# Substitutions in a minibinder against a DUF971 domain-containing protein

The target was a DUF971 domain-containing protein from Luteibacter anthropi, possibly a single domain of it.

Target sequence: MSRPRPLDITLHQASRVLEVVFDNGERFRLPYEYLRVNSPSAEVQGHGPGQKVLVSGKRHVGISAVEPTGHYGVLLRFDDGHASGIFGWDTLHDLGRAYESAWPAYLAQLEEKGLSRE

Starting minibinder: DENSKTYVSFEFDPELFGEENIDALDKEFKFIFKLKEAEKKNPSFRVKVDFKELVKKLEEKAKKNPKFKKIYEKAKKELEKQ

Predicted complex (target, then binder):
């Protein structure tokens, strides 16, 4: 089954938001922090089920480079040195659809653990 | 595939940068230079950035404040390579 593909990706550097428009009409505005703490890299996701790392302190993280990866995604280089996350189009779509529930859940996890976004 | 092009836009305004964040402005221009290089390597990837207009805005800042001159000269060199 064909997944939506992005038509436009806009990096809003002042507000630190990645805006993506998919070919099915969906539009998401995803904070760089959200992308950083949900990066598909092993550093964040771990090396097995249930090993995802709760990343904190990324409120002001920026994106310093975008590199296309074949025809299926982009590598996002974050200015905190994280550059191992390849954001495939399916990953961006999943993150976009999950944002409204995953973002508050992430913030609640930080509060529960006494961790700061700063 | 001509039907699968993805356009990437880069939104920032040099006028929002002052002396206190001049290093951040330099990083933003370095990002644009890297983005333009990535465009050359991938035909499915298009960058929608008016680099000439951004350099023009940087020139105006450098006329008013010499601390922006180095960044302007670097950006001007990169524009001339295009």
């Amino acid at each position: 089954m064909s997944r939506p593909r992005p038509l436009d990706i806009t990096l809003h550097q002042a507000s630190r938001v990645l805006e993506v428009v998919f070919d099915n009409g969906e539009r998401f505005r995803l904070p760089y922090e959200y992308l950083r703490v949900n990066s598909p890299s092993a550093e964040v996701q771990g090396h097995g089920p249930g090993q995802k790392v709760l990343v904190s302190g990324k409120r002001h993280v920026g994106i310093s480079a975008v590199e296309p990866t074949g025809h299926y995604g982009v590598l996002l280089r974050f200015d905190d040195g994280h550059a191992s996350g390849i954001f495939g189009w399916d990953t961006l779509h999943d993150l976009g659809r999950a944002y409204e529930s995953a973002w508050p859940a992430y913030l609640a996890q930080l509060e529960e653990k006494g961790l700061s976004r700063e | 595939d001509e039907n699968s092009k993805t356009y990437v836009s880069f939104e920032f305004d040099p006028e929002l940068f002052g002396e206190e964040n001049i290093d951040a402005l330099d990083k933003e221009f370095k990002f644009i230079f890297k983005l333009k290089e990535a465009e050359k390597k991938n035909p499915s990837f298009r960058v929608k950035v008016d680099f000439k207009e951004l350099v023009k805005k940087l020139e105006e800042k450098a006329k008013k404040n010499p601390k922006f001159k180095k960044i302007y000269e670097k950006a001007k060199k990169e524009l001339e390579k295009q």

Every structure and every change in binding described here was computed, not measured.

## Y7I, S9M and F31Y

The short version for Y7I, S9M and F31Y: likely worse binding than the starting design, which remained the current lead. The substitutions put aliphatic side chains at two positions in the binder's first strand and added a hydroxyl to a ring in its first helix. Neither design settled into a reliable pose on the target, so no contact could account for the decline.

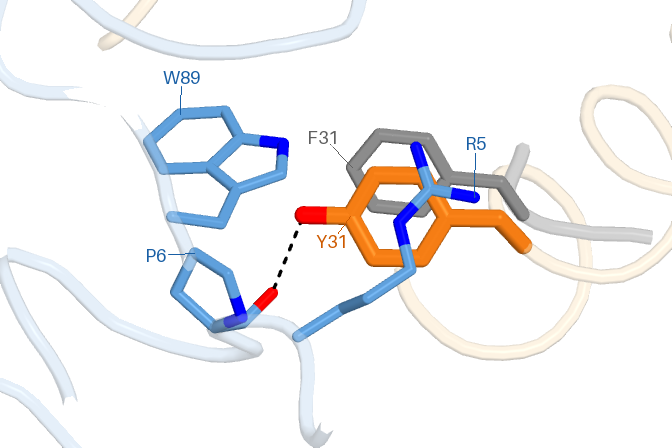
F31Y near target Arg5, Pro6 and Trp89, with the old binder laid onto the new pose, the old side chain gray, the new one orange and target residues blue. Throughout, dashed lines are the polar contacts of just the one model drawn; the text follows the consensus of the predictions, so the two can differ.

## S9M and E11R

For the S9M and E11R candidate, we'd expect weaker binding than the current lead's. The binder's first strand gained two long side chains and swapped a negative charge for a positive one. Its placement stayed uncertain, leaving the effects of size and charge unresolved.

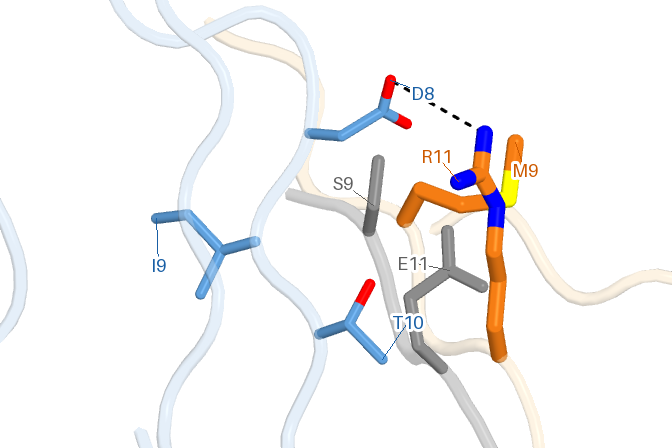
E11R and S9M beside target Asp8, Ile9 and Thr10, with the old binder laid onto the new pose.

## Y7K

When Y7K was modeled, the complex was destabilized. This lone substitution replaced an aromatic residue in the binder's first strand with a flexible, charged one. Tyrosine generally suits strands better than lysine does, which may have mattered, but there were no dependable contacts to compare.

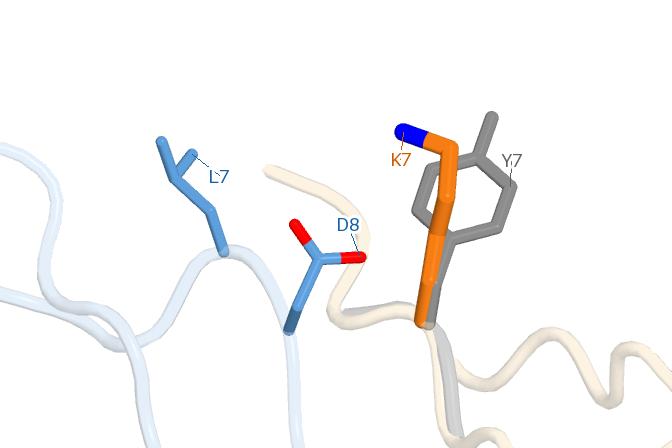
Y7K beside target Leu7 and Asp8.

## E28K and K48L

With E28K and K48L, the predicted complex seemed more loosely bound. One substitution reversed a charge in the binder's first helix, and the other made a charged loop residue hydrophobic. With no trustworthy pose, neither could be singled out.

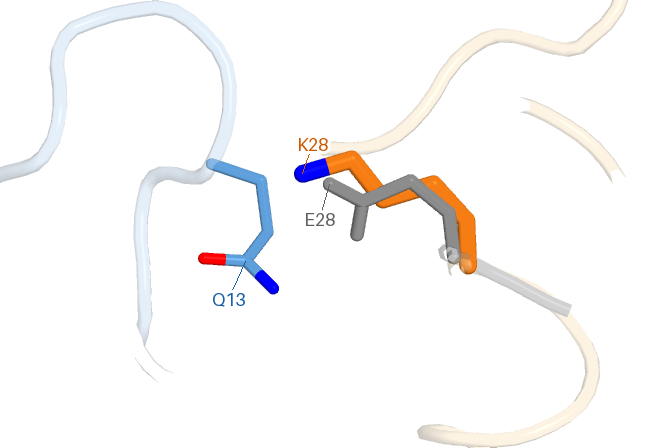
E28K beside target Gln13.

## V8K, E11K and K34L

Model output for V8K, E11K and K34L: impaired binding to the target. Two lysines entered the binder's first strand, one at the expense of a strand-favoring valine, while its first helix traded a lysine for leucine. The pose remained undefined and offered no explanation.

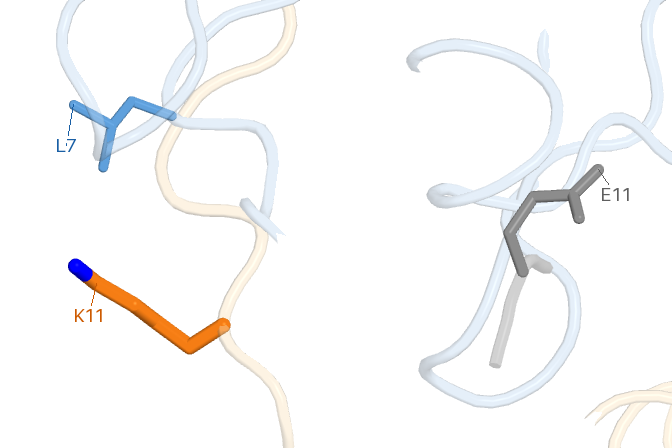
E11K near target Leu7, with the old binder laid onto the new pose.

## E11Y and K48Y

The predicted affinity of the E11Y and K48Y candidate came out behind the current lead's. Both substitutions exchanged a charged binder residue for tyrosine, whose ring can pack and whose hydroxyl can hydrogen-bond. Neither ability produced a well-defined interface.

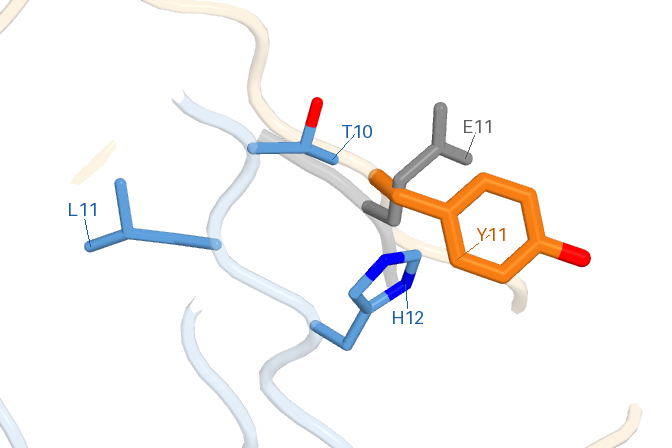
E11Y beside target Thr10, Leu11 and His12.

## F45W

The short version for F45W: likely little or no change in binding. It enlarged an aromatic side chain in the binder's second strand. Since the pose was uncertain with either ring, this was weak evidence that the position had room to spare, and Phe45 was kept.

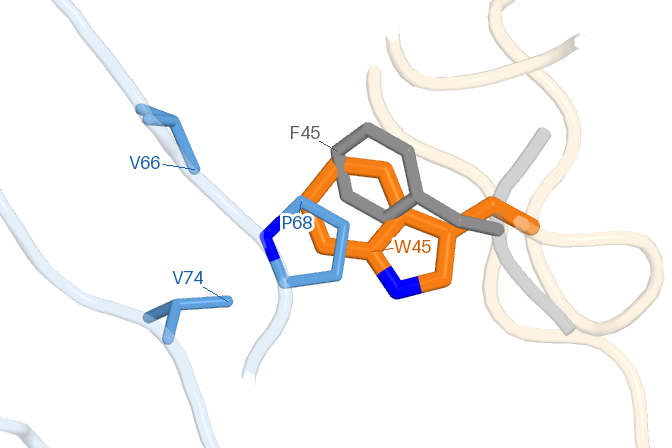
F45W beside target Val66, Pro68 and Val74.

## S9L, E28H and F31Q

From S9L, E28H and F31Q together, we'd expect binding weaker than the current lead's. The binder's first strand became more hydrophobic, while its first helix lost an acid and traded a phenyl ring for a polar amide. No credible binding mode emerged to show which change was costly.

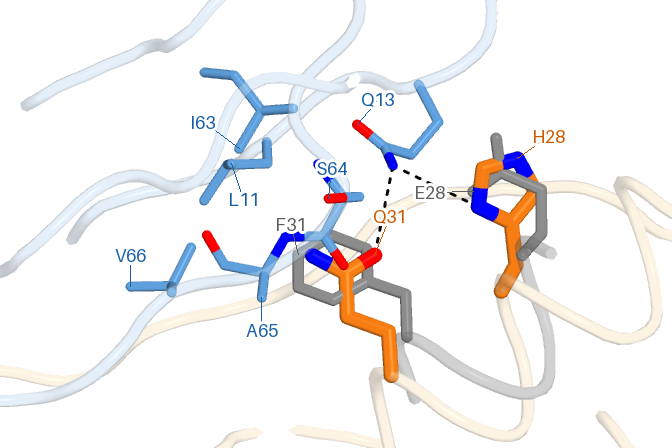
F31Q and E28H beside target Leu11, Gln13 and Ile63 through Val66.

## F10Y, K34F and F45L

Modeling F10Y, K34F and F45L gave a less stable complex. These rearranged the binder's aromatic groups, adding a hydroxyl in the first strand, introducing a ring in the first helix and removing one from the second strand. The candidate could not be placed reliably, so the cause stayed open.

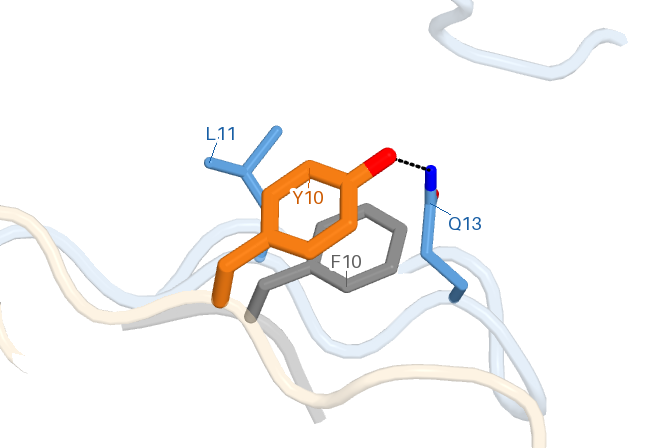
F10Y beside target Leu11 and Gln13.

## S4T, V8S and D13I

With S4T, V8S and D13I, the complex seemed looser in the prediction. Two binder loop positions gained β-branched residues, while the strand between them lost one. Serine may have weakened that strand, though no settled pose was available to support the idea.

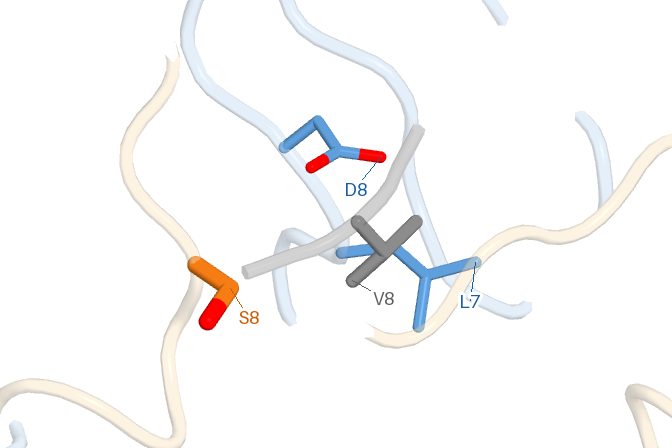
V8S near target Leu7 and Asp8, with the old binder laid onto the new pose.

## T6A, F12T and F31L

The model's verdict on T6A, F12T and F31L: poorer binding. All three shrank binder side chains, and two removed aromatic rings. Less surface for packing was a possible cause, but the contacts were too uncertain to tell. The starting design was still the current lead.

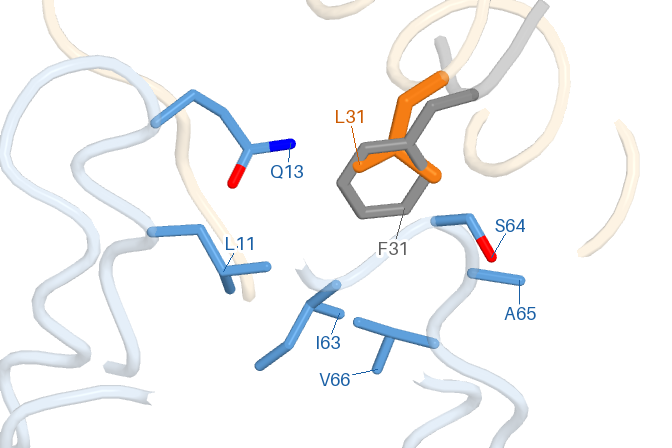
F31L beside target Leu11, Gln13 and Ile63 through Val66.

## S9V and E11D

In predicted affinity, the S9V and E11D candidate came out ahead, and it became the current lead. Where there had been no reliable pose, the binder's first strand now paired with a target strand. Binder Val9 made backbone hydrogen bonds with target Ile9 and Leu11 and rested against Thr10. Binder Asp11 extended the pairing to target Leu11 and Gln13, and also hydrogen-bonded to and packed against His12.

Valine favors strands, and aspartate holds its carboxylate one methylene closer to the backbone than glutamate does, perhaps at a better distance for target His12. Either substitution could have helped, and this candidate did not separate them.

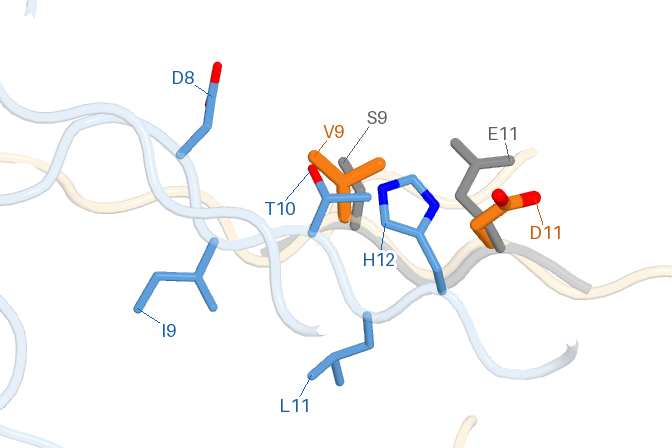
E11D and S9V along target Asp8 through His12.

## V8I, D11E and E28R

The short version for V8I, D11E and E28R: likely far worse binding. In the current lead, binder Val8 packed against target Leu11, Asp11 engaged His12 and the neighboring backbone, and Glu28 hydrogen-bonded to and lay against Gln13. The candidate lost that defined pose altogether.

Restoring glutamate at binder position 11 brought back the uncertainty of the earlier designs, which fitted a preference for the shorter acid. However, the long, positive Arg28 might also have disturbed the contact with target Gln13, and the effect of Ile8 was unknown.

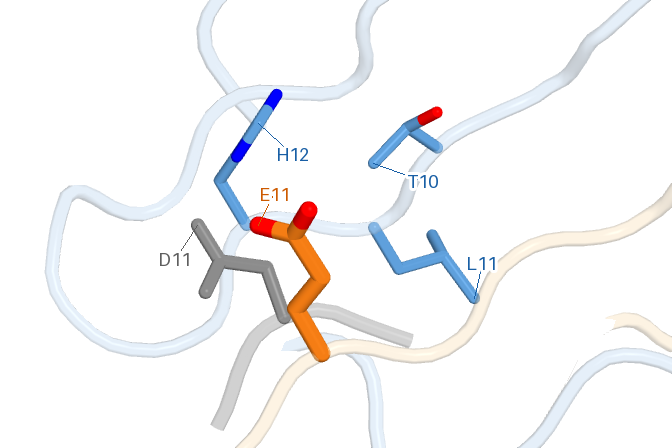
D11E beside target Thr10, Leu11 and His12.

## Y7F, D13M and F31S

For the Y7F, D13M and F31S candidate, we'd expect binding much weaker than the current lead's. It had no dependable pose. Binder Tyr7 had paired with target Leu7 and Ile9 through its backbone, which phenylalanine could in principle also do, and binder Asp13 had made no consistent contact.

Binder Phe31, by contrast, had covered target Leu11, Gln13, Ile63, Ser64, Ala65 and Val66. A small, polar serine could hardly fill that largely nonpolar patch, making F31S the likeliest cause, although it was not tested alone.

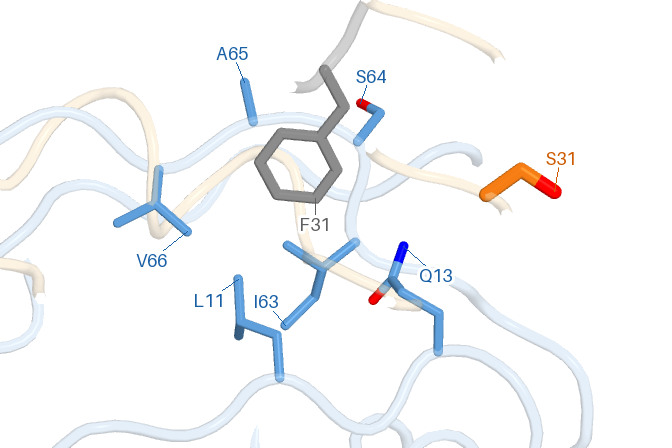
F31S beside target Leu11, Gln13 and Ile63 through Val66, with the candidate laid onto the earlier design's pose.

## V8I, F10I and E28Q

When V8I, F10I and E28Q were modeled, the complex was stabilized, and this candidate became the current lead. Binder Val8 had packed against target Leu11, whereas Ile8 only grazed Ile9, Leu11, Val66 and Val74. Binder Phe10 had touched both target Leu11 and Gln13, and Ile10 kept just Leu11. Binder Gln28 preserved glutamate's hydrogen bond and packing with target Gln13, so that contact did not require a charge.

Nearby, binder Phe12 picked up target Gln13 and binder Leu35 reached Val66, while binder Phe31 lost Gln13 and Ile63. These exchanges did not clearly explain the gain. Two isoleucines may have steadied the binder's strand, but V8I had also been part of a much poorer candidate, and no substitution could take sole credit.

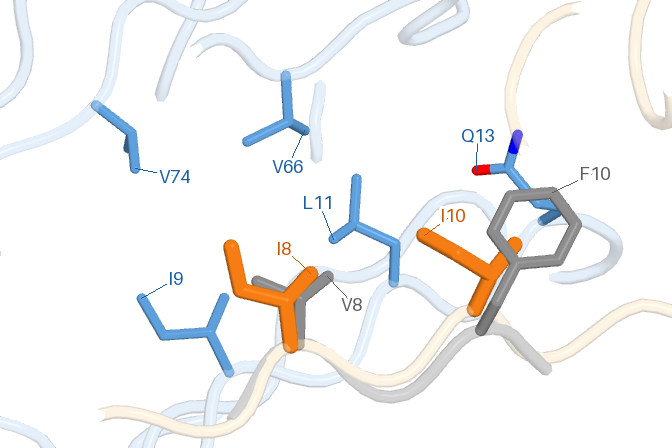
V8I and F10I beside target Ile9, Leu11, Gln13, Val66 and Val74.

## Q28R, F31Y and A38L

With Q28R, F31Y and A38L, the modeled complex seemed far more loosely bound. All three enlarged residues on the target-facing side of the binder's first helix. Before, Gln28 had hydrogen-bonded to target Gln13, Phe31 had lain on target Leu11, Ser64, Ala65 and Val66, and Ala38 had packed against target Pro68. Afterward, no reliable pose remained.

Crowding was a plausible reason, as was burial of the new tyrosine hydroxyl. Arginine at binder position 28 and tyrosine at 31 had each appeared in an earlier poor candidate, though never alone.

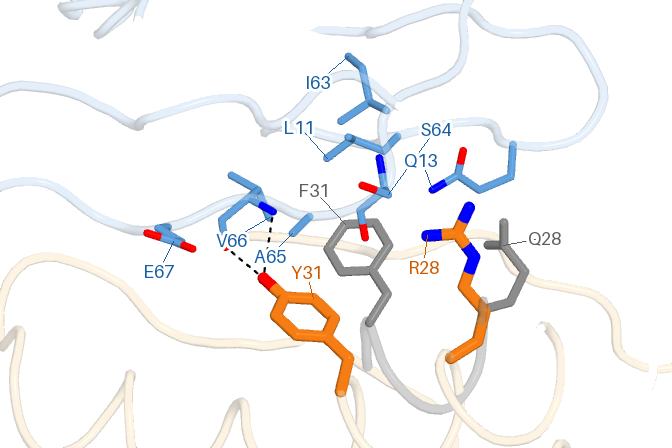
F31Y and Q28R beside target Leu11, Gln13 and Ile63 through Glu67.

## V9S

Model output for V9S: improved binding, making this candidate the current lead. The substitution restored the binder's original serine, which kept valine's backbone hydrogen bonds with target Ile9 and Leu11 and its packing against Thr10. Binder Ile10 moved its contact from target Leu11 to Gln13, and binder Phe31 regained Ile63.

The gain belonged to this single substitution, although the unchanged contacts at the position did not explain it. A small polar side chain may sit more comfortably beside target Thr10, consistent with the poor candidates carrying methionine or leucine here. The result also suggested that E11D, rather than S9V, had driven the earlier improvement.

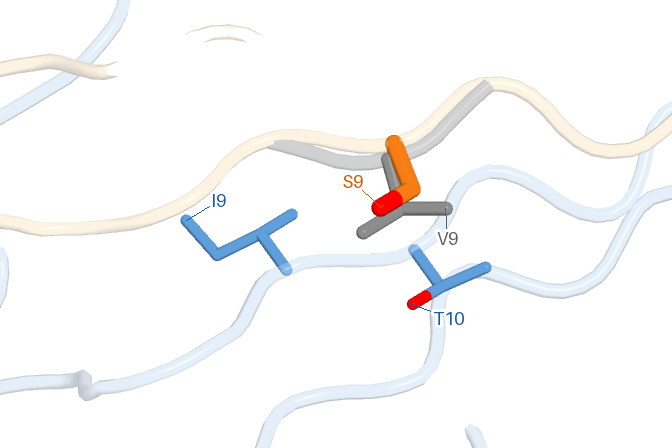
V9S beside target Ile9 and Thr10.

## T6K, I8V and D11L

The predicted affinity of the T6K, I8V and D11L candidate came out far behind the current lead's. The pose shifted. Binder Thr6 had hydrogen-bonded to the backbone of target Pro6 and packed against Pro6, Ile9 and Trp89, whereas Lys6 only brushed Arg5, His71 and Trp89. Binder Val8 took over Thr6's packing partners, in place of Ile8's light contacts.

Binder Leu11 lost aspartate's hold on target His12. It paired instead with target Ile9 and Leu11, formerly the partners of binder Ser9, and lay against Asp8 and Thr10. Binder Tyr7 lost its backbone bonds, and binder Ser9 left target Thr10. The strand had in effect slipped by two residues, suggesting that Thr6, Asp11 or both had helped hold its register.

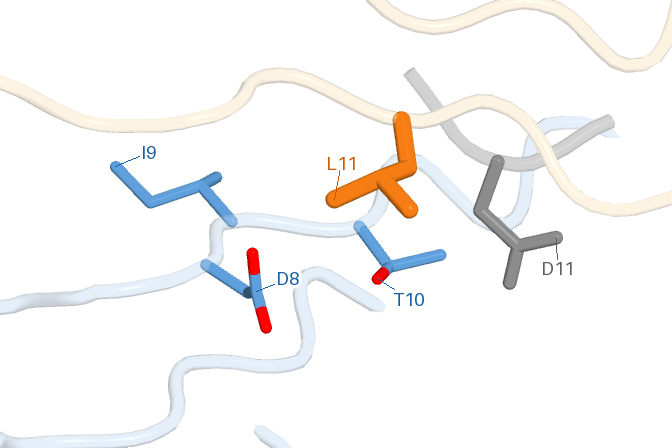
D11L beside target Asp8, Ile9 and Thr10, with the old binder laid onto the new pose.

## The resulting design and the target's preferences

The best design was the V9S candidate, which differed from the start by V8I, F10I, E11D and E28Q. It was predicted to bind far better than the starting design, with a well-defined interface.

Final sequence: DENSKTYISIDFDPELFGEENIDALDKQFKFIFKLKEAEKKNPSFRVKVDFKELVKKLEEKAKKNPKFKKIYEKAKKELEKQ

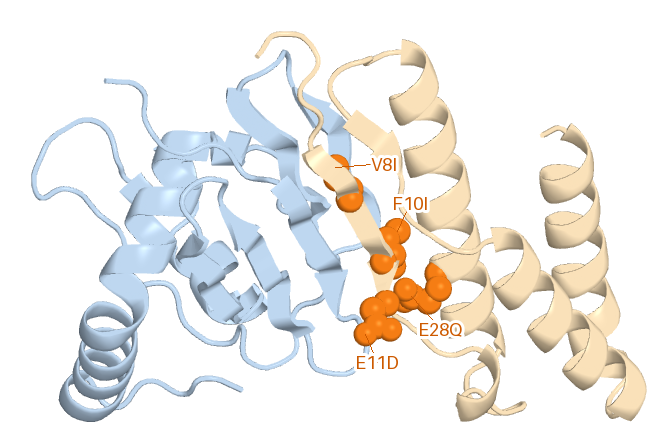
The whole final complex, with the target pale blue, the binder pale orange and side chains that differ from the start as orange spheres.

The predictions favored a binder strand paired with target Leu7 through Gln13, using the backbones of binder Tyr7, Ser9 and Asp11. At one end, the compact Thr6 offered both a hydrogen bond and packing around target Pro6, Ile9 and Trp89. At the other, a short acid suited target His12. Between them, serine was preferred to valine at position 9, and isoleucines were compatible with positions 8 and 10.

Beside the strand, the predictions favored binder Phe31 over target Leu11 and Ile63 through Val66, and a hydrogen-bonding Gln28 at target Gln13, which binder Ile10 and Phe12 also touched. Binder Ala38, Asn42 and Phe45 surrounded target Pro68, with the Phe45 ring extending to Val74 and Trp89. Polar contacts completed the interface: binder Asn42 with the backbone of target Gly70, binder Ser44 with target His71, and a salt bridge from binder Lys48 to target Asp8.

The predictions disfavored lysine at binder position 7, which was tested alone. The other cautions rest on combined substitutions and are less certain: avoid long or hydrophobic residues at 9, anything larger than aspartate at 11, basic residues at 28, extra bulk at 6 or 38, and replacement of Phe31 or Lys48.